Substitutions in a nanobody designed against a DUF2383 domain-containing protein

The target is a DUF2383 domain-containing protein from Pseudomonadaceae, with this sequence: MHRQASELQAAYLGEVRGENFFLGLAEQLPEGAASMLLLARLERQTGLRMARLLQRHGLPLGDTAHAAAQGRQRAADWLGLGWSQTLEKLEVLVAPYVQRYDSLAIEGDDDDRDILDELAEHERALLEFTRLARQGQISAAKATITRLLAVPA

The starting nanobody, numbered sequentially along its chain, is: QVQLVESGGGLVQAGGSLRLSCAASGFTFDPLMMAWYRQAPGKEREWVAAIFIQLDETRYADSVKGRFTISRDNAKNTVYLQMNSLKPEDTAVYYCNVLAEIERFSFGEYWGQGTQVTVSA

Here is the predicted structure of the unmutated complex.
């Protein structure tokens, strides 16, 4: 049994939830819609890498439909929230996962390291995005995400 | 079960002070943000002040900067709002708000029942 199995599955489901969360925000937040769609693309890309990692180890993906629904519901809970307040709350939600995913990568098996480093880099970029966007630096914020996408935005 | 209990509201003369408290209990994980909002009659609920716990930061709405101070008792999960130099425009129901995260992007947001603050001219 893989020693990180539950943490890896939780990380995968977190990307599924995150993709759907950002898709939901894009539908209800006109000012930030382009940015939210960009974030959803990165969640999907990283999620596919995590799914491959789980499948390579014969680990279950978990309840992806439930995670997707949770993401949609959490976005709906923020209906009416402005762009600035959305960025503030997003920073708060993302910050704990930067350290958590750095640790996951450091403690990971050698054959998982490339994907786990990608996961950690993803979360650091997401936090940097929120901070730059809060400062009004939207182009720089988007660049933190686009440099990680496999296909140019 | 998560419970938020506000106290400290009341009637005060313009220029006076009040200290609001919000005791938070029933969390199985640490809160990420503890905040105060207010809602005046006929107006939308507005943010007043917040403590961002993991960021170790406090932030204030422009309308209250320099007059209000948010603080936290780390041992008791209690947040306070010291309100000085009160104005009639500060009259509102004040609500405690807590944001807590269960899993990545699976979070809970909790509200207290509110406490009335009335500032007479």
């Amino acid at each position: 049994m893989h020693r990180q199995a539950s943490e890896l599955q939780a990380a995968y489901l977190g990307e599924v939830r995150g993709e759907n969360f950002f898709l939901g925000l894009a539908e209800q937040l006109p000012e930030g819609a382009a940015s939210m769609l960009l974030l959803a693309r990165l969640e999907r890309q990283t999620g596919l890498r995590m799914a491959r990692l789980l499948q390579r180890h014969g680990l279950p993906l978990g309840d992806t439909a439930h995670a997707a629904a949770q993401g949609r519901q959490r976005a709906a809970d923020w209906l009416g929230l402005g762009w600035s307040q959305t960025l503030e709350k997003l920073e708060v939600l993302v910050a704990p996962y930067v350290q958590r995913y750095d640790s996951l990568a450091i403690e990971g098996d050698d054959d998982d390291r490339d994907i786990l480093d990608e996961l950690a880099e993803h979360e650091r970029a997401l936090l940097e995005f929120t901070r730059l966007a809060r400062q009004g630096q939207i182009s720089a914020a988007k660049a933190t995400i686009t440099r990680l996408l496999a296909v140019p935005a | 079960q998560v419970q938020l209990v506000e106290s400290g509201g009341g009637l005060v003369q313009a220029g006076g002070s009040l200290r609001l408290s919000c005791a938070a209990s029933g969390f199985t994980f640490d809160p990420l943000m503890m905040a105060w909002y207010r809602q005046a009659p006929g107006k939308e609920r507005e943010w007043v002040a917040a403590i961002f716990i993991q960021l170790d930061e406090t932030r204030y709405a422009d309308s209250v900067k320099g007059r209000f101070t948010i603080s936290r008792d780390n041992a008791k999960n209690t947040v306070y709002l010291q309100m000085n130099s009160l104005k009639p425009e500060d009259t509102a129901v004040y609500y405690c708000n807590v944001l807590a995260e269960i899993e990545r992007f699976s979070f809970g947001e909790y509200w207290g029942q509110g406490t009335q603050v009335t500032v007479s001219a």

All structures and effects described here come from computational prediction, and none has been confirmed by experiment.

1. The first mutant changes M to E at position 33 in the binder's CDR1, where the methionine only grazes the target's V92. Predicted affinity is far lower than that of the starting design, which remains the running best. The mutant cannot be placed on the target with confidence. A charge beside a nonpolar residue may be costly in this setting, but so light an original contact does not explain so large an effect.

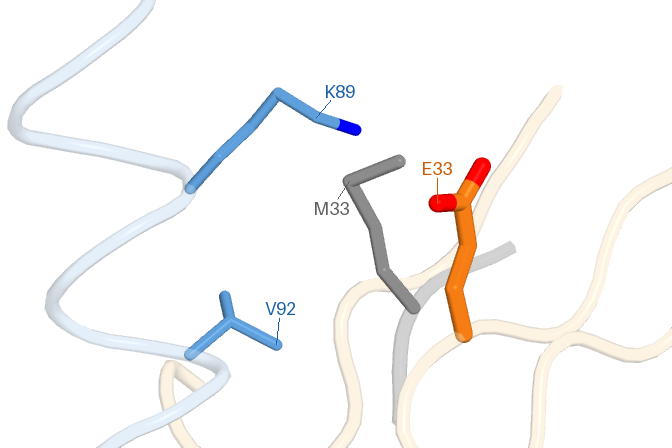
M to E at binder position 33 near target K89 and V92, with the old side chain in gray, the new one in orange and target residues in blue. Here and below, any dashes link polar atoms that lie close in one sampled model; the text counts only contacts that most of the models share.

2. This mutant alters CDR3 with E to Y at position 103, R to W at 104 and F to G at 105. Binder E103 forms a salt bridge with target R17. Binder R104 pairs with the target's E15, E43 and E123, lies against Y97 and Y101, and hydrogen-bonds to the backbone of G14, while F105 nestles among target R17, G18, F21, F22, L90 and L93. Computed binding goes down sharply, and the mutant is discarded. No reliable pose emerges. Removing charge pairs and a well-packed ring together probably unmoors the loop, though the blame cannot be divided.

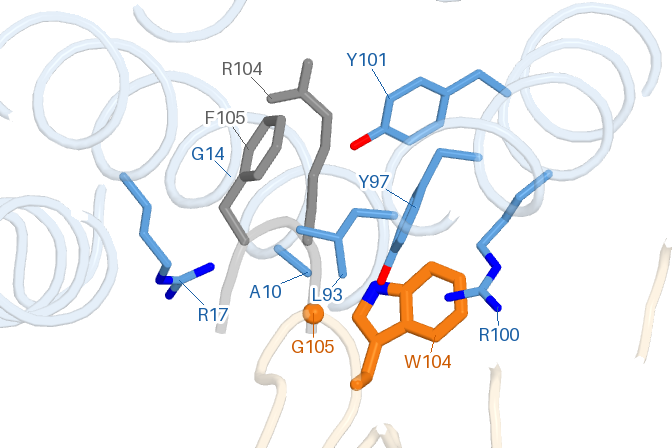
R to W at position 104 and F to G at 105, overlaid on the earlier pose, near target G14, R17, L93, Y97 and Y101.

3. Next come M to E at position 33, F to L at 52 in CDR2, and E to P at 101 in CDR3. Binder M33 brushes the target's V92, F52 rests on it, and E101 lies against target L93 and Y97. The combination is predicted to be strongly deleterious and is dropped. Its placement is uncertain. Proline may distort CDR3, but the substitution at 33 could account for the loss by itself, as in mutant 1.

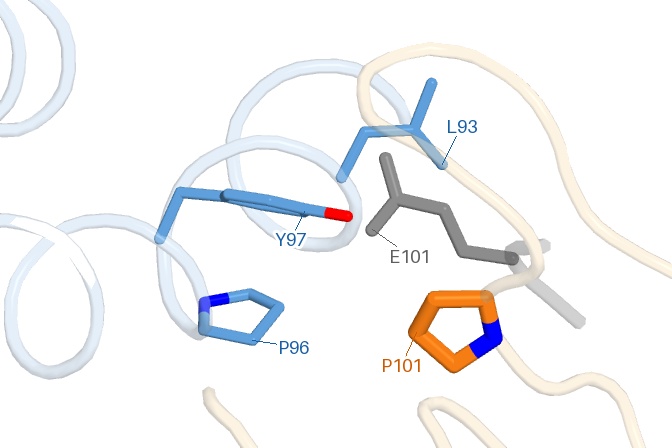
E to P at position 101, with target L93, P96 and Y97.

4. A single CDR3 substitution, L to F at position 99, replaces a leucine that sits against the target's L93. Predicted affinity decreases steeply, so the leucine stays. There is no dependable model of the new contacts. Both residues are hydrophobic, which suggests a problem of shape: a rigid ring may not fit between the loop and the target helix.

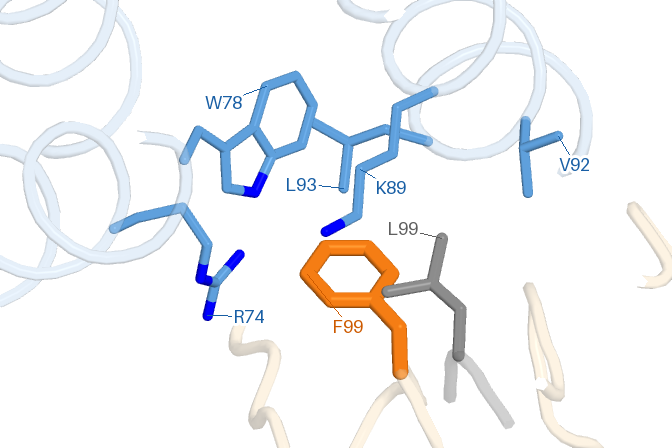
L to F at position 99, with target W78, K89, V92 and L93.

5. F to K at position 107 replaces a CDR3 ring that touches the target's F21, R74, W78 and L93. This is expected to hurt badly and is not kept. The complex no longer has a well-defined arrangement. Lysine would bring a positive charge into a largely nonpolar patch, close to target R74, and would lack the flat face that suits aromatic neighbors.

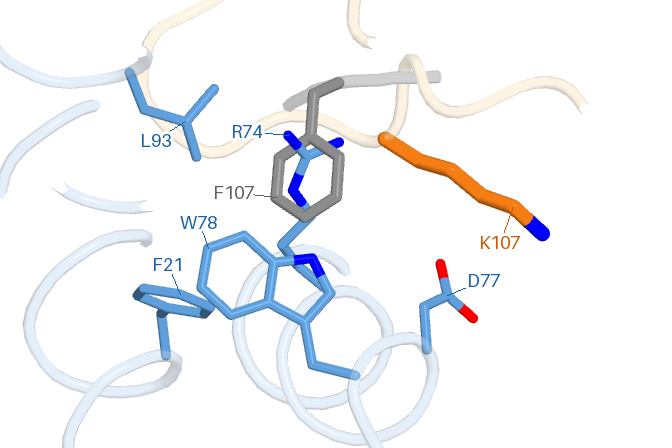
F to K at position 107, with target F21, R74, W78 and L93.

6. E to R at position 101 reverses the charge of the residue lying on target L93 and Y97. Predicted affinity is much lower, and the starting design remains the running best. No trustworthy pose is obtained. Repulsion from the target's R100, about a helical turn beyond Y97, is a possible cause, although the starting contacts do not show it.

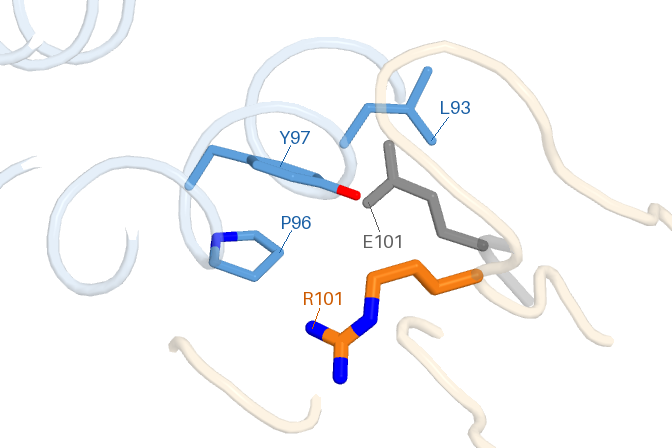
E to R at position 101, with target L93, P96 and Y97.

7. This mutant combines L to S at position 32 in CDR1, R to K at 104 and F to Y at 107. Binder L32 covers the target's V92 and L93, R104 engages its acidic cluster, and F107 occupies the patch by its W78. Computed binding goes down by a wide margin, and none of these is retained. The binding mode is unresolved. Serine offers little nonpolar surface, lysine lacks arginine's spread of hydrogen-bond donors, and tyrosine adds a hydroxyl, so any of them could contribute.

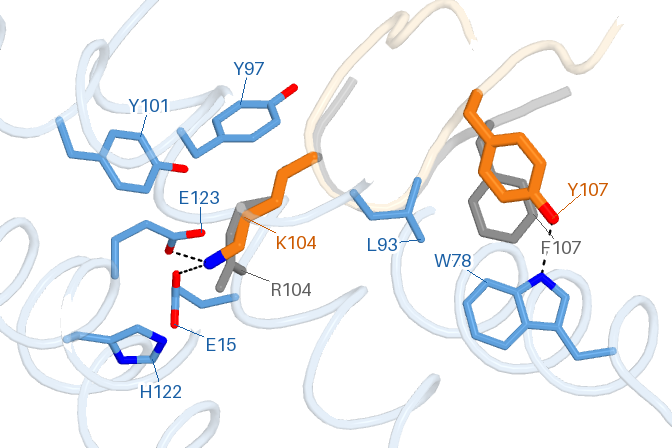
R to K at position 104 and F to Y at 107, with target E15, W78, L93, Y97 and E123.

8. F to I at position 52 exchanges the CDR2 ring that rests on the target's V92. Predicted affinity increases, and this mutant becomes the running best. Binder I52 keeps the contact, and binder M33 and L99 now also press on V92, while E101 leaves target L93. The smaller branched side chain probably lets its neighbors close around the valine.

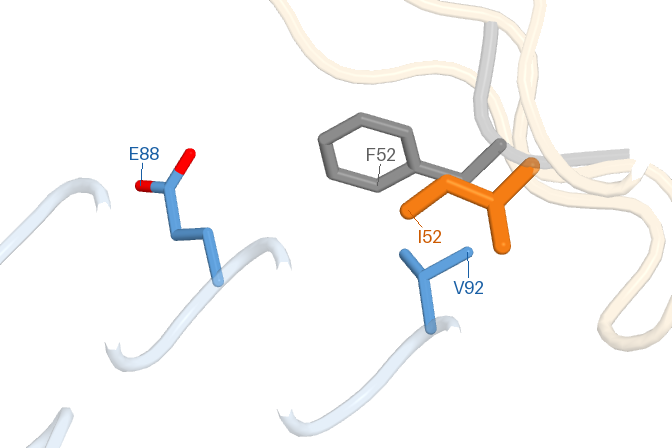
F to I at position 52, with target E88 and V92.

9. R to K at position 59 in CDR2 is paired with F to L at 107. Binder R59 forms a salt bridge with target E91 and lies near the like-charged R134, while F107 contacts target F21, R74, W78 and L93. The pair is expected to hurt greatly, leaving the running best unchanged. No convincing pose is found. Charge and hydrophobicity are conserved, so lysine's shorter reach or leucine's smaller surface may be responsible.

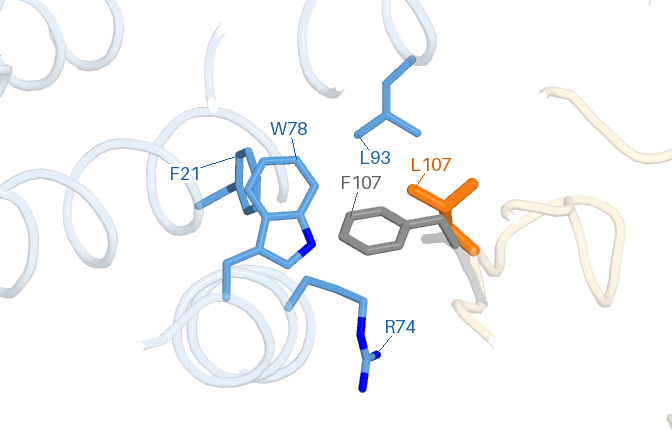
F to L at position 107, overlaid on the earlier pose, with target F21, R74, W78 and L93.

10. Here the substitutions are I back to F at position 52, R to E at 104 and F to M at 105. Binder I52 touches target V92. Binder R104 holds the target's acidic cluster and now hydrogen-bonds to H122, and the pocket around F105 now includes target V94. Predicted affinity is far lower, and the mutant is set aside. Its position on the target is indeterminate. A glutamate facing target E15, E43 and E123 would turn attraction into repulsion, a likely cause, though the other substitutions may add to it.

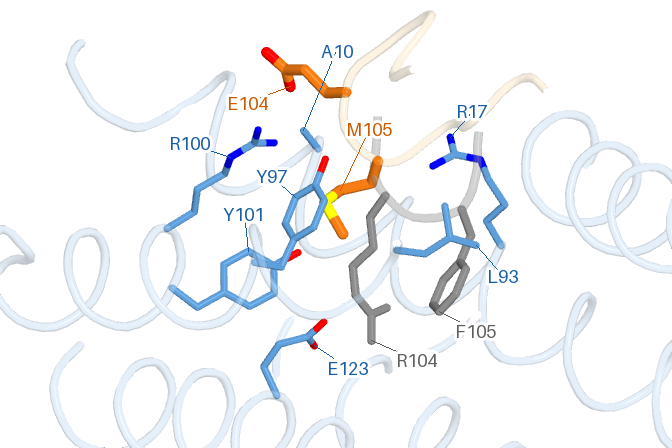
R to E at position 104 and F to M at 105, overlaid on the earlier pose, with target R17, L93, Y97, Y101 and E123.

11. D to E at position 30 lengthens a CDR1 residue that makes no persistent contact with the target. The substitution is predicted to be neutral, and the running best keeps its aspartate. Binder E30 also stays clear of the target, which presumably explains why an extra methylene matters so little.

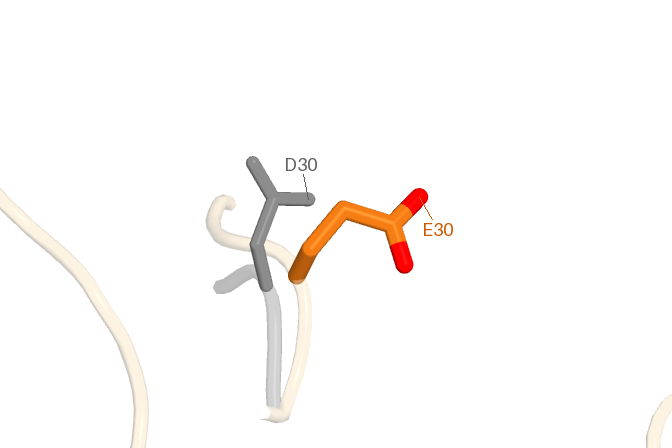
D to E at position 30, with no target residue near enough to draw.

12. This CDR3 mutant carries E to W at position 101, I to S at 102 and F to Y at 107. Binder E101 lies on target Y97, I102 has no lasting contact, and F107 sits in its patch beside target F21. Computed binding goes down steeply, and the mutant is rejected. Binder W101 spreads over target P96, Y97 and R100, and S102 skims Y97. Binder Y107 hydrogen-bonds to target R74 and W78 but leaves F21. The binder also loses the L32 contact with target L93, the L99 contact with V92 and the E109 salt bridge with K89. The new contacts seem to come at the expense of the original fit.

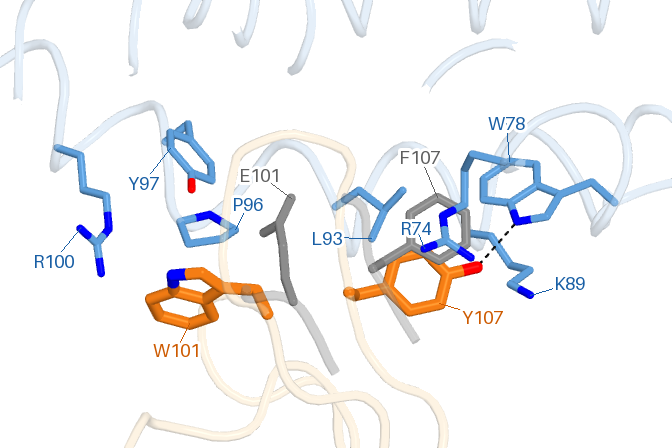
E to W at position 101 and F to Y at 107, with target R74, W78, P96, Y97 and R100.

13. Q to S at position 54 in CDR2 accompanies S to D at 106 in CDR3. Binder Q54 touches target P96, and S106 touches target R17. Predicted affinity is higher, and both substitutions enter the running best. Each keeps the old contact. Binder S54 adds a hydrogen bond to the backbone of target V92, D106 adds one to Q70 and a salt bridge to R74, and F105 reaches target L126. A short hydroxyl suits a close approach to the backbone, and an acid suits arginine neighbors, so either or both may supply the gain.

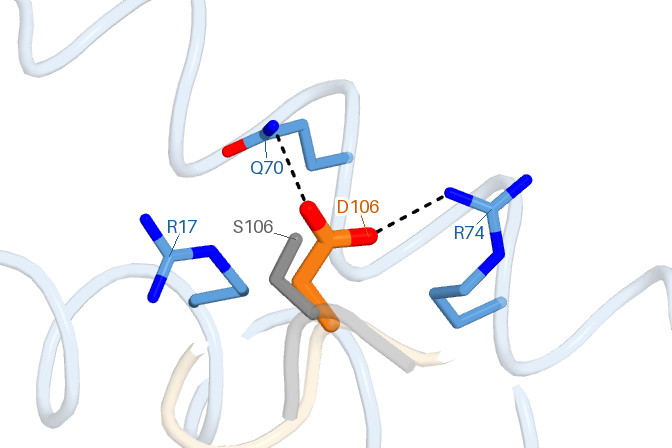
S to D at position 106, with target R17, Q70 and R74.

14. The next mutant has D to E at position 30, M to E at 33 and E to D at 109 in CDR3. Binder D30 is away from the target, M33 now lies against target K89 and V92, and E109 pairs with K89. The set is predicted to be beneficial and becomes the running best. Binder E30 remains unengaged, and E33 touches V92 despite sitting near the like-charged target E88. Binder D109 keeps the salt bridge and hydrogen-bonds to target W78. Binder N97 and L99 also engage K89, and framework Y37 meets target Q85. The shorter acid may draw the surfaces together, but it is not tested alone. Given mutant 1, the effect of E33 apparently depends on its context.

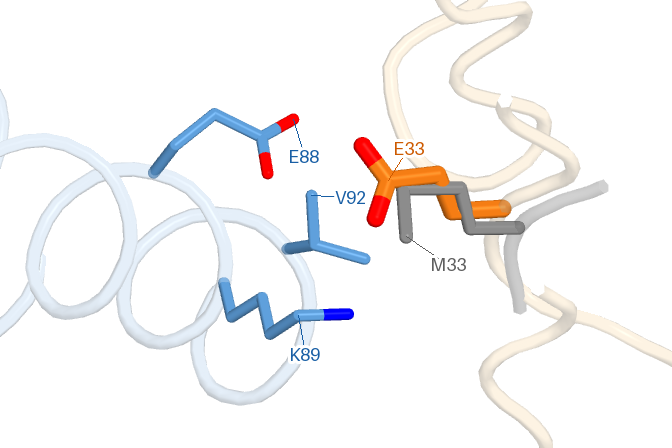
M to E at position 33, with target E88, K89 and V92.

15. E to N at position 103 and D to W at 106 replace acids that pair with target R17 and R74, respectively, with D106 also bonding to Q70. Predicted affinity decreases, and both acids stay. Binder N103 only grazes target R17 and Y97, while W106 leans on R17 and Q70 without the former polar bonds. Binder E101 loses its hydrogen bond to target Y97 and salt bridge to R100, both present in the running best, and F105 leaves L126. This basic surface seems to favor complementary charge over added bulk.

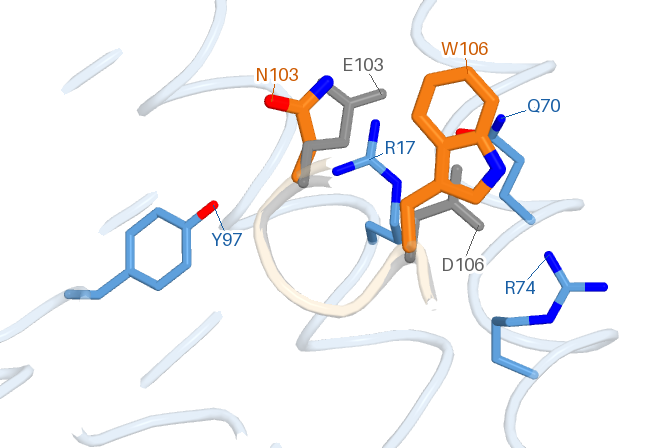
E to N at position 103 and D to W at 106, with target R17, Q70, R74 and Y97.

16. F to Y at position 107 is now made alone, on the ring contacting target F21, R74, W78 and L93. Computed binding goes down, and phenylalanine is retained. As in mutant 12, the tyrosine hydrogen-bonds to target W78 but loses F21. Binder L32 and E33 also come away from target V92. Accommodating the hydroxyl probably shifts the ring, at a cost in packing that the hydrogen bond does not repay.

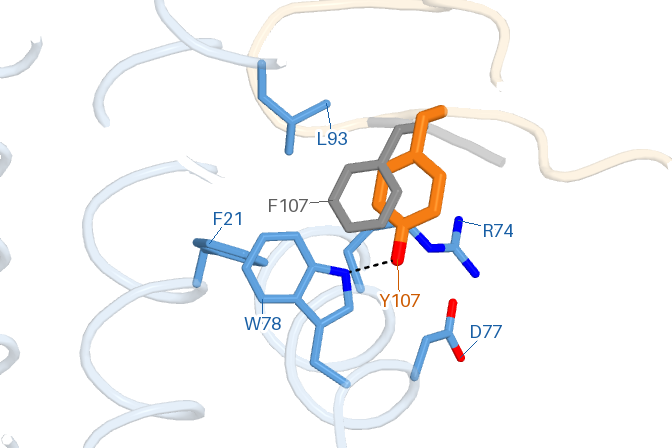
F to Y at position 107, with target F21, R74, W78 and L93.

17. This mutant joins I to L at position 52, S to T at 54 and E to P at 101. Binder I52 rests on target V92, S54 bonds to that residue's backbone and touches P96, and E101 engages target Y97 and R100. Predicted affinity is much lower, so the running best stands. Binder L52 touches target E88 as well as V92, T54 keeps the hydrogen bond but leaves P96, and P101 makes no stable contact. Binder E33, Y37 and L55 lose target V92, Q85 and A95, respectively. Proline plausibly removes polar links and bends the loop, but its share cannot be separated from that of the CDR2 substitutions.

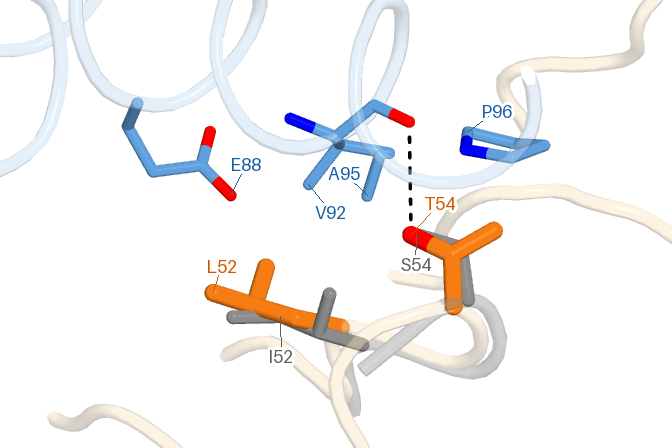
I to L at position 52 and S to T at 54, with target E88, V92, A95 and P96.

The best design overall is mutant 14, with a confidently modelled interface and a predicted affinity far higher than at the start. It carries E30, E33, I52, S54, D106 and D109, and its sequence is: QVQLVESGGGLVQAGGSLRLSCAASGFTFEPLEMAWYRQAPGKEREWVAAIIISLDETRYADSVKGRFTISRDNAKNTVYLQMNSLKPEDTAVYYCNVLAEIERFDFGDYWGQGTQVTVSA

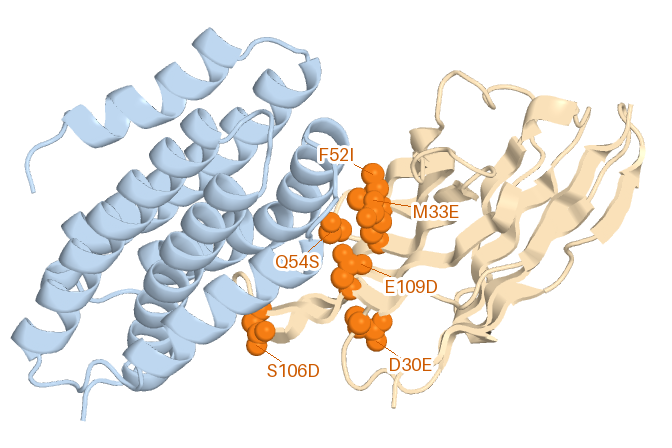
The final complex, with the target in pale blue, the binder in pale orange and the substituted side chains as orange spheres.

On this helical surface, the predictions favor a binder anchored by CDR3. Arginine at 104 meets the target's E15, E43 and E123, phenylalanine at 105 fills the pocket by F21, F22 and L90, and phenylalanine at 107 lies among F21, W78 and L93. The evidence is most direct for 107, since 104 and 105 are changed only in combinations. Around this core the predictions favor acids, with E101 facing target R100, E103 facing R17, D106 facing R74 and D109 facing K89, while binder R59 pairs with target E91.

The target's V92 and L93 are best covered by aliphatic side chains at binder positions 32, 52 and 99, with a small hydrogen-bond donor at 54. Position 30 appears indifferent to the length of its acid, and glutamate at 33 is tolerated only alongside other substitutions. The predictions argue against phenylalanine at 99, arginine at 101, lysine or tyrosine at 107, and, more generally, trading established packing or charge pairs for bulk or an extra hydrogen bond.